Antibody Fv variants against zebrafish TBCCD1

The target is TBCC domain-containing protein 1 (tbccd1) from Danio rerio, and the sequence used may cover a single domain. The site is a surface of strands and their neighboring loops.

Target sequence: PPGSRLVLMSQVCKQTLAKDSEKLNDVNIKLHRCSEAFIYLLSPLWSVTLDKCRNSTLVLGPVRTSVHIQSCENVRVVCVAGRLTIGGSFNCTIHSLTPTRPLLLPGNASLTLGPFHTQYPTLEDHMASAGLAVVPNLWNQPLLFGV

Starting Fv: VH: QVQLVQSGAEVKKPGASVKVSCKASGYTFSRYVINWMRQAPGQGLEWMGWISPIWDVEKYADKFQGRVTFTLDTSISTAYMELSRLRSDDTAVYYCARDYGYKWEFDYWGQGTLVTVSS VL: DVVMTQSPLSLPVTLGQPASISCRSSQSLVQSNGKTYLHWYLQKPGQSPQLLIYKVSNRDSGVPDRFSGSGSGTDFTLKISRVEAEDVGVYYCMQGTYYPYTFGQGTKLEIK

A model of the two together, with the target as the first chain:
């Protein structure tokens, strides 16, 4: 069933890790303490949490529900997501397509937000399966919470 | 079909810079990462780094950090490698090669560009 | 850095006879996704390198079936069942699991 599984990717370091298998379709992903990594998850996903990652780049397939970035440093994220939440993060760059206003929680510094413009062959199909085809992009309209 | 055609041989003095071009054809340029390698005369291969056309995201091998810059011109499907503050031990044949972006299977290589650094 | 060590460095072979090249890595090349990014290239005289074998044992398109790759973890082997004149050149193993990506020293195959 969609959204019923969790895949934890912990301490992926100094490598490129790519997963594009249909086995990742509609799973929840948690990336924890990854460093100096390039991580590609090119499947339609249910949710993604980045926690305590540093010096890394993530390219995500469309995420049906939410991408949550917390306590990250020097991380670049490229995503299509239903919702985007960022907290406690420093020197991070997020390029997104999201039909909801990004939520910026306390503890962030030196964040850069930009529009999504990544392409891969099955992207449009994955966006459709995630319910995110033909949606507005509100990347530049963040909501600040708790200053 | 798939081709990577590099610029011609160069002779440089120590302290100068060199810029090598790598023009791609026969495939969708934005889909593949360009890697750069070099090979000193009579020696083995050394990876210098890569550049991805998606975000102009690049990774340099630590040995070259600060002296090498990779760039792309996607409008003409061309990658560039510029190496500065040249030394005599930078004399080598420089190669570009394509890769799907996370397989490191350099399936097509350019013909190589000899760069000679001598006083 | 992951050090890739090839043996032998020089391999004279009689036409029609088998050849075997060893490649060892200083640490396991198995990534957390279960894949092993160990590749073999051939550089013929005066040419750029060409891919022979990717991910340990997979032949690239157009590579004759007399070439085969095997191994796991840290120990890898390239075999040529019957050496032909066109096989002359330098063979390199390469790892793409950990930054920086590194090559073996090369094995020069020559016909006796």
């Amino acid at each position: 069933p969609p959204g019923s599984r969790l895949v934890l990717m912990s301490q992926v370091c100094k490598q490129t890790l790519a997963k594009d298998s249909e086995k990742l379709n509609d799973v929840n992903i948690k990336l924890h303490r990854c460093s100096e990594a390039f991580i590609y998850l090119l499947s339609p996903l249910w949710s993604v949490t980045l926690d305590k990652c540093r010096n890394s780049t993530l390219v995500l397939g469309p995420v049906r529900t939410s991408v949550h970035i917390q306590s990250c440093e020097n991380v670049r994220v490229v995503c299509v997501a239903g919702r985007l939440t960022i907290g406690g993060s420093f020197n991070c760059t997020i390029h997104s397509l999201t039909p909801t206003r990004p939520l910026l929680l306390p503890g962030n510094a030196s964040l850069t937000l930009g529009p999504f413009h990544t392409q891969y062959p099955t992207l449009e199909d994955h966006m459709a399966s995630a319910g995110l085809a033909v949606v507005p992009n509100l990347w530049n309209q963040p909501l600040l919470f708790g200053v | 079909q798939v081709q990577l055609v590099q610029s011609g041989a160069e002779v440089k003095k120590p302290g100068a810079s060199v810029k090598v071009s790598c023009k791609a054809s026969g495939y969708t340029f934005s889909r593949y990462v360009i890697n750069w390698m070099r090979q000193a005369p009579g020696q083995g291969l050394e990876w210098m780094g890569w550049i991805s056309p998606i975000w102009d995201v690049e990774k340099y091998a630590d040995k070259f950090q600060g002296r090498v810059t990779f760039t792309l011109d996607t409008s003409i499907s061309t990658a560039y490698m510029e190496l500065s503050r040249l030394r005599s031990d930078d004399t080598a044949v420089y190669y570009c090669a394509r890769d799907y972006g996370y397989k490191w299977e350099f399936d097509y290589w350019g013909q190589g560009t000899l760069v000679t650094v001598s006083s | 850095d992951v050090v890739m060590t090839q043996s032998p460095l020089s391999l004279p072979v009689t036409l029609g006879q088998p050849a075997s090249i060893s490649c060892r890595s200083s640490q396991s090349l198995v990534q957390s996704n279960g894949k092993t990014y160990l590749h073999w290239y051939l550089q013929k005289p005066g040419q750029s390198p060409q891919l022979l074998i990717y991910k340990v044992s997979n032949r690239d398109s157009g590579v004759p079936d007399r070439f085969s790759g095997s191994g796991s973890g840290t120990d890898f082997t390239l075999k040529i069942s019957r050496v032909e004149a066109e096989d002359v050149g330098v063979y390199y193993c390469m790892q793409g699991t950990y930054y920086p990506y590194t090559f073996g020293q090369g094995t020069k195959l020559e016909i006796k």

The site includes T16 to K19, F38, Y40, V59 and R76 in strands, and V12 to Q15, L42 and T118 to P121 in loops. Target residues have no prefix, while H: and L: mark the binder's heavy and light chains, each numbered sequentially. All structures and binding effects are computed estimates that have not been tested by experiment. Each design is made from and compared with the template, the best design so far.

Design 1. H:Y102F with L:Q31H increases predicted affinity. In CDR-H3, losing the hydroxyl removes a hydrogen bond to D20, but the ring now lies against Y40 and L42 as well as A18. In CDR-L1, histidine keeps glutamine's packing against Q15 and L17 and its hydrogen bond to the T16 backbone, while L:S32 takes over hydrogen bonding to Q15. Either change could account for the gain, and both enter the template.

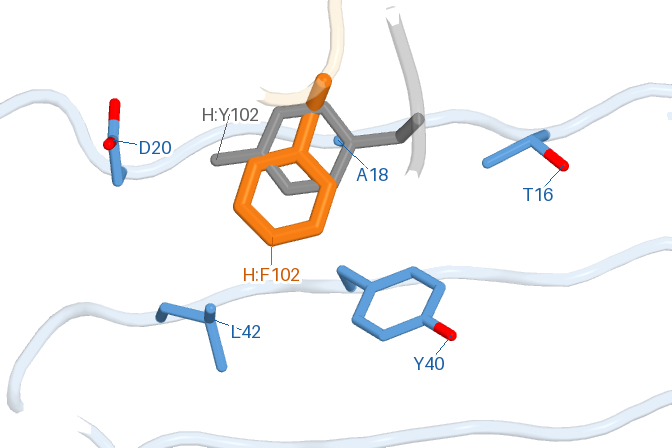
H:Y102F is shown with the old side chain in gray, the new one in orange, and target residues T16, A18, D20, Y40 and L42 in blue. Throughout, dashed lines are the polar contacts of just the one model drawn; the text counts only contacts that most of the models share.

Design 2. L:T97N is predicted to bind far worse. The CDR-L3 threonine only grazes K14 and Q15, yet with asparagine the Fv cannot be placed reliably. The branched side chain may help shape the loop, but the contacts do not explain so large a loss.

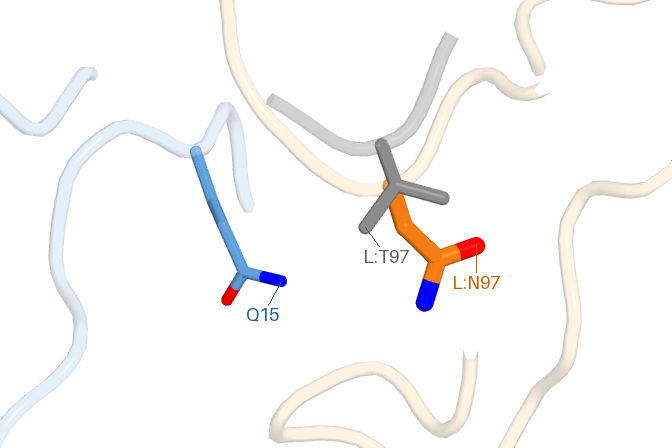
L:T97N is shown with target residue Q15.

Design 3. H:E58M with H:F102Y is far inferior by the score. In the template, H:E58 of CDR-H2 hardly reaches F38, while H:F102 rests against A18, Y40 and L42. The pair removes a negative charge and restores a hydroxyl, and the resulting complex is too uncertain to interpret.

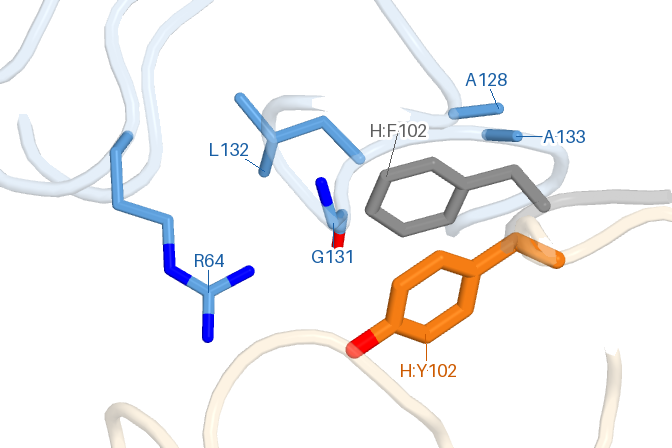
H:F102Y is shown near target R64, A128, G131, L132 and A133, with the old binder laid onto the new pose.

Design 4. H:E58R with H:F102Y sharply decreases predicted affinity. The charge near F38 is now reversed, and again no dependable binding geometry emerges. The tyrosine shared with design 3 could contribute, but it makes defined contacts in the starting Fv, so the loss of H:E58 may matter too.

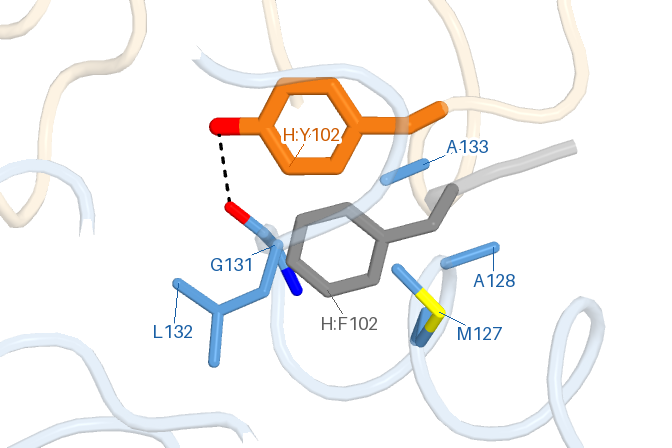
H:F102Y is shown near target M127, A128, G131, L132 and A133, with the old binder superimposed on the new pose.

Design 5. H:W55F with H:V57T is predicted to stabilize the complex. In CDR-H2, the tryptophan lies against V59, V78, F116, T118 and Y120, whereas the smaller phenylalanine settles on Y40 and L42. Threonine, similar in shape to valine, trades packing on F38 for a hydrogen bond to Y40, and H:F102 loses contact with A18. Engaging Y40 through both packing and a hydrogen bond may explain the gain, though the two changes are not separated. Both are carried forward.

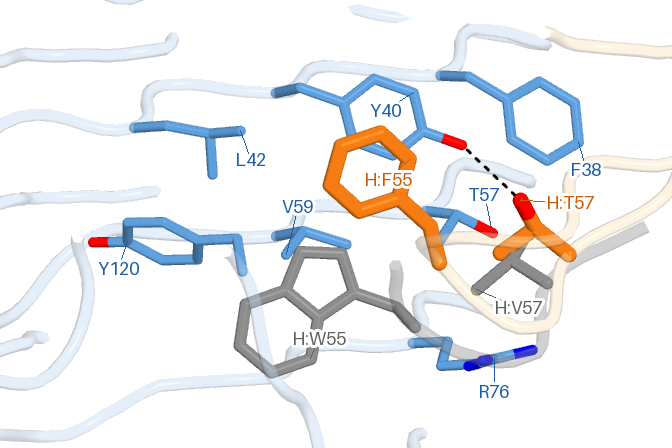
H:W55F and H:V57T are shown with target residues including F38, Y40, L42, V59 and Y120.

Design 6. L:N33V probably decreases predicted affinity. Valine packs against L17, which the CDR-L1 asparagine only brushes. H:F55 gains T118 and Y120 and H:F102 regains A18, but L:S32 loses a backbone hydrogen bond to Q15. The added packing may not repay that loss, and the template keeps asparagine.

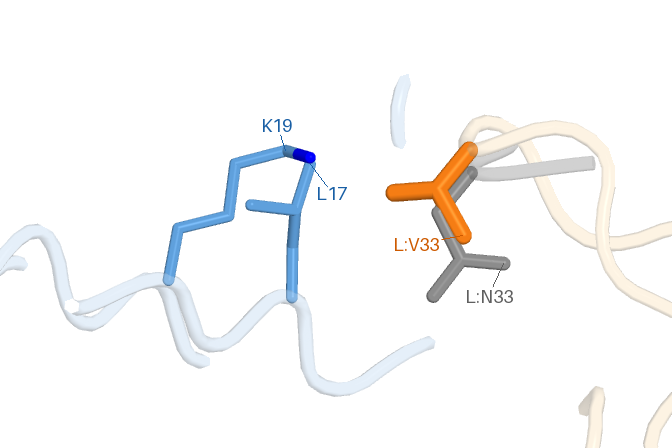
L:N33V is shown with target L17 and K19.

Design 7. H:F102M is probably inferior by the score. Methionine preserves the ring's contacts with T16 and Y40 and adds A18, while L:N33 gains packing on L17 and L:Y98 on Q15. These contacts do not explain a decline, although a flat, rigid ring may suit this surface better than a flexible chain.

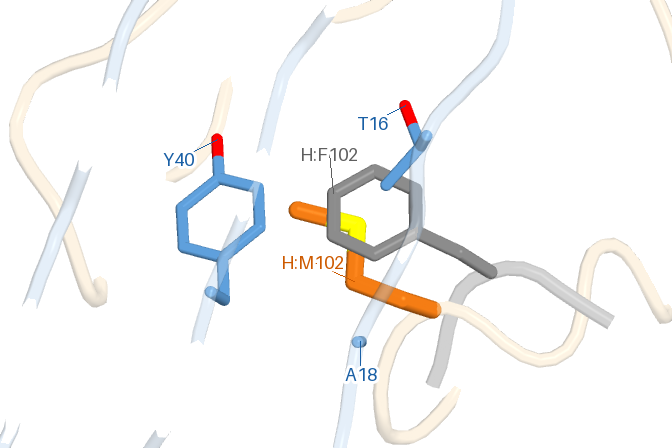
H:F102M is shown with target T16, A18 and Y40.

Design 8. L:N33E leaves predicted affinity about the same. Glutamate turns a glancing contact with L17 into packing and forms a salt bridge with K19. The heavy chain adds contacts with A18, T118 and P121, but L:T97 loses its backbone hydrogen bond to Q15. Gains and losses may cancel, and the change is not kept.

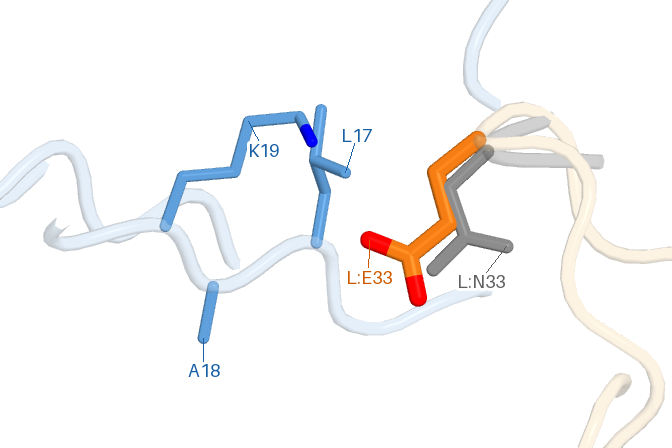
L:N33E is shown with target L17, A18 and K19.

Design 9. L:N33D is predicted to bind better. Aspartate only skims L17, as asparagine does, and lightly touches K19, while H:R31 of CDR-H1 gains packing on P121. Direct contacts explain little here. Plausibly, a negative charge benefits from the nearby K19, and the short side chain spares the hydrogen bonds to Q15 that valine and glutamate disturb. L:D33 joins the template.

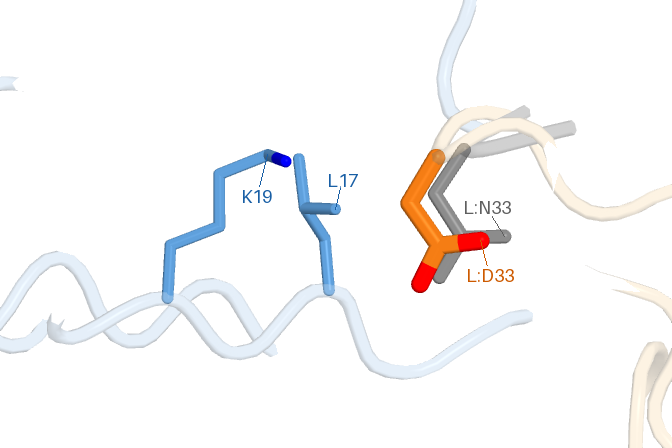
L:N33D is shown with target L17 and K19.

Design 10. L:D33R is predicted to destabilize the complex greatly. Arginine makes fuller contact with L17 and K19 than aspartate does, but puts a positive charge beside the lysine. L:T97 loses its backbone hydrogen bond to Q15, and H:R31 leaves P121 for a salt bridge with D20. Repulsion and the lost contacts likely outweigh the gains, which include new CDR-L1 contacts with V12 and Q15.

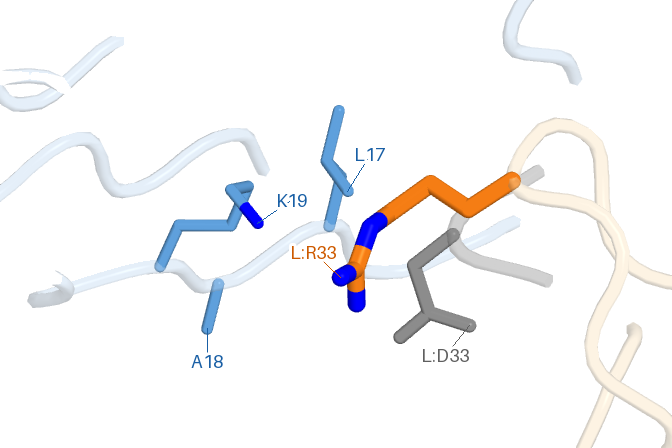
L:D33R is shown with target L17, A18 and K19.

Design 11. With H:F102Q, predicted affinity decreases steeply. Phenylalanine covers T16, A18 and Y40, whereas the glutamine variant has no trustworthy placement on the target. A polar amide seems a poor substitute for a hydrophobic ring on this patch.

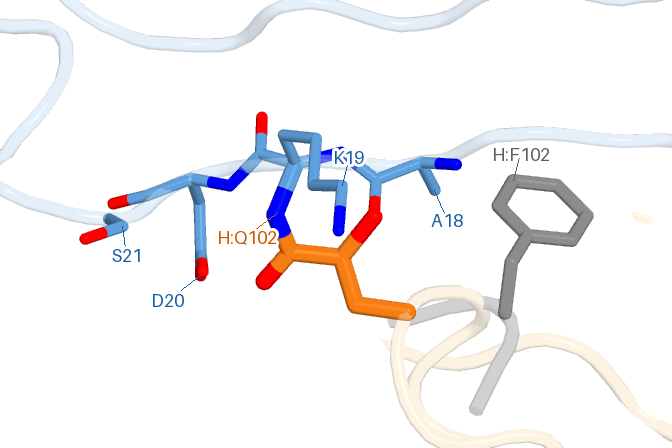
H:F102Q is shown near target A18, K19, D20 and S21, with the old binder laid onto the new pose.

Design 12. H:F55T is far inferior by the score. The template's ring spans Y40, L42 and V59, and without it the binding mode is uncertain. Threonine is presumably too short and too polar to cover these side chains.

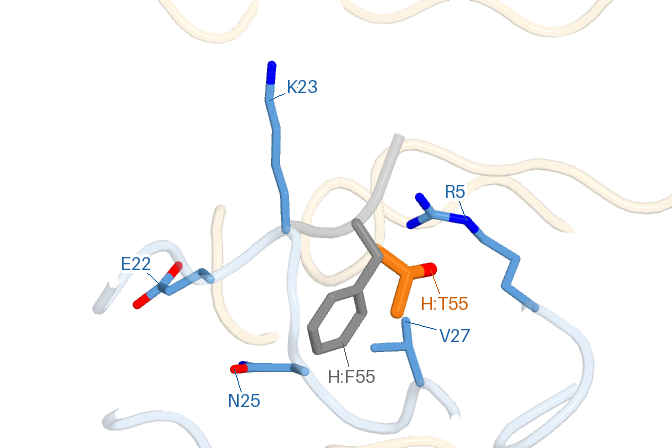
H:F55T is shown near target R5, E22, K23, N25 and V27, with the old binder superimposed on the new pose.

Design 13. H:F55H with L:H31T is predicted to bind much worse. H:H55 retains Y40 and V59 but exchanges L42 for T118. L:T31 scarcely reaches Q15, giving up L17 and the hydrogen bond to the T16 backbone, and CDR-L3 loses contacts with K14 and Q15. New polar links from H:I54 to Q119 and from H:D56 to R76 and H117 apparently do not compensate. Either change, or both, could be responsible.

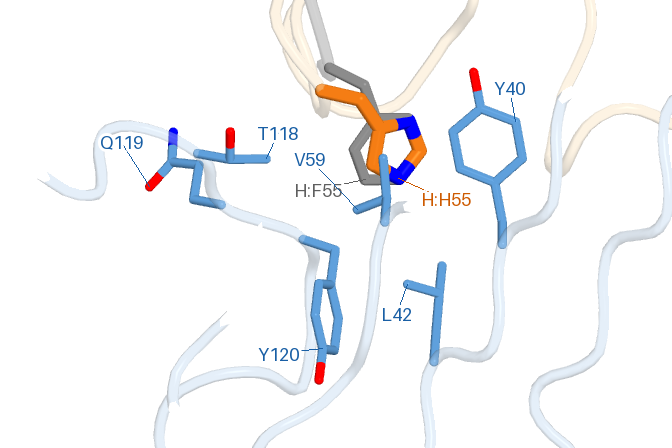
H:F55H is shown with target Y40, L42, V59, T118, Q119 and Y120.

Design 14. H:W50M with L:H31N brings a large decrease in predicted affinity. The CDR-H2 tryptophan rests on F38, whereas methionine only grazes T16. L:N31 keeps the hydrogen bond to the T16 backbone but lacks histidine's packing against Q15 and L17. The hydrogen bonds from H:T57 to Y40 and L:T97 to Q15 also disappear. Neighbors pick up some packing, seemingly too little to replace the two rings, whose separate contributions are unknown.

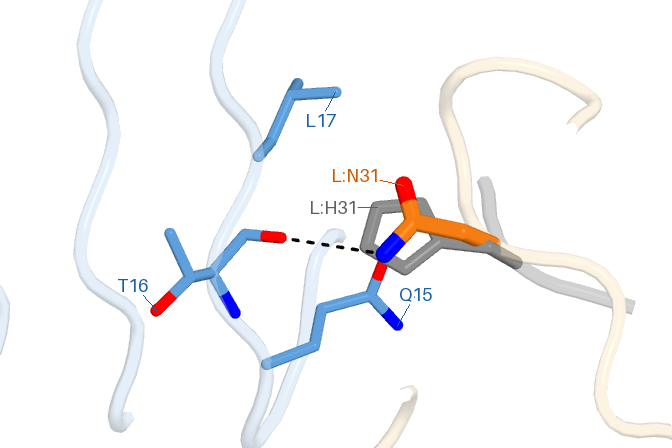
L:H31N is shown with target Q15, T16 and L17.

The best overall is design 9, which carries H:W55F, H:V57T, H:Y102F, L:Q31H and L:N33D. It is predicted to bind far better than the starting Fv, with moderate confidence in the modeled interface.

Final Fv: VH: QVQLVQSGAEVKKPGASVKVSCKASGYTFSRYVINWMRQAPGQGLEWMGWISPIFDTEKYADKFQGRVTFTLDTSISTAYMELSRLRSDDTAVYYCARDYGFKWEFDYWGQGTLVTVSS VL: DVVMTQSPLSLPVTLGQPASISCRSSQSLVHSDGKTYLHWYLQKPGQSPQLLIYKVSNRDSGVPDRFSGSGSGTDFTLKISRVEAEDVGVYYCMQGTYYPYTFGQGTKLEIK

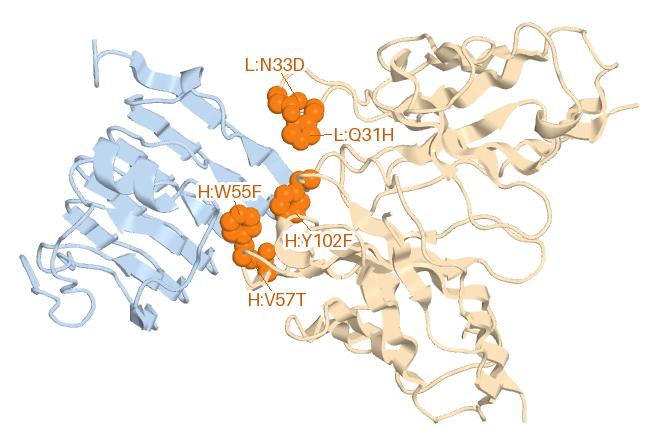
The whole final complex is shown with the target in pale blue, the binder in pale orange, and side chains that differ from the start as orange spheres.

The predictions favor hydrophobic rings around Y40, with H:F55 extending to L42 and V59 and H:F102 to T16 and A18. In the favored model, H:T57 hydrogen bonds to Y40, H:W50 and H:K59 cover F38, and H:W104 lies on T16. The light chain holds K14 to L17 through L:H31 and L:Y99, which both pack and bond to the target backbone, supported by hydrogen bonds from L:S32 and L:T97 to Q15. Near K19, a short acidic side chain is preferred at L:33.

The predictions argue against a positive charge at L:33, a small polar residue at H:55, glutamine at H:102 and asparagine at L:97. Replacing H:W50, H:E58 or L:H31 also looks risky, although that evidence comes only from paired changes. Extra contacts bring no predicted benefit in designs that give up a backbone hydrogen bond to Q15.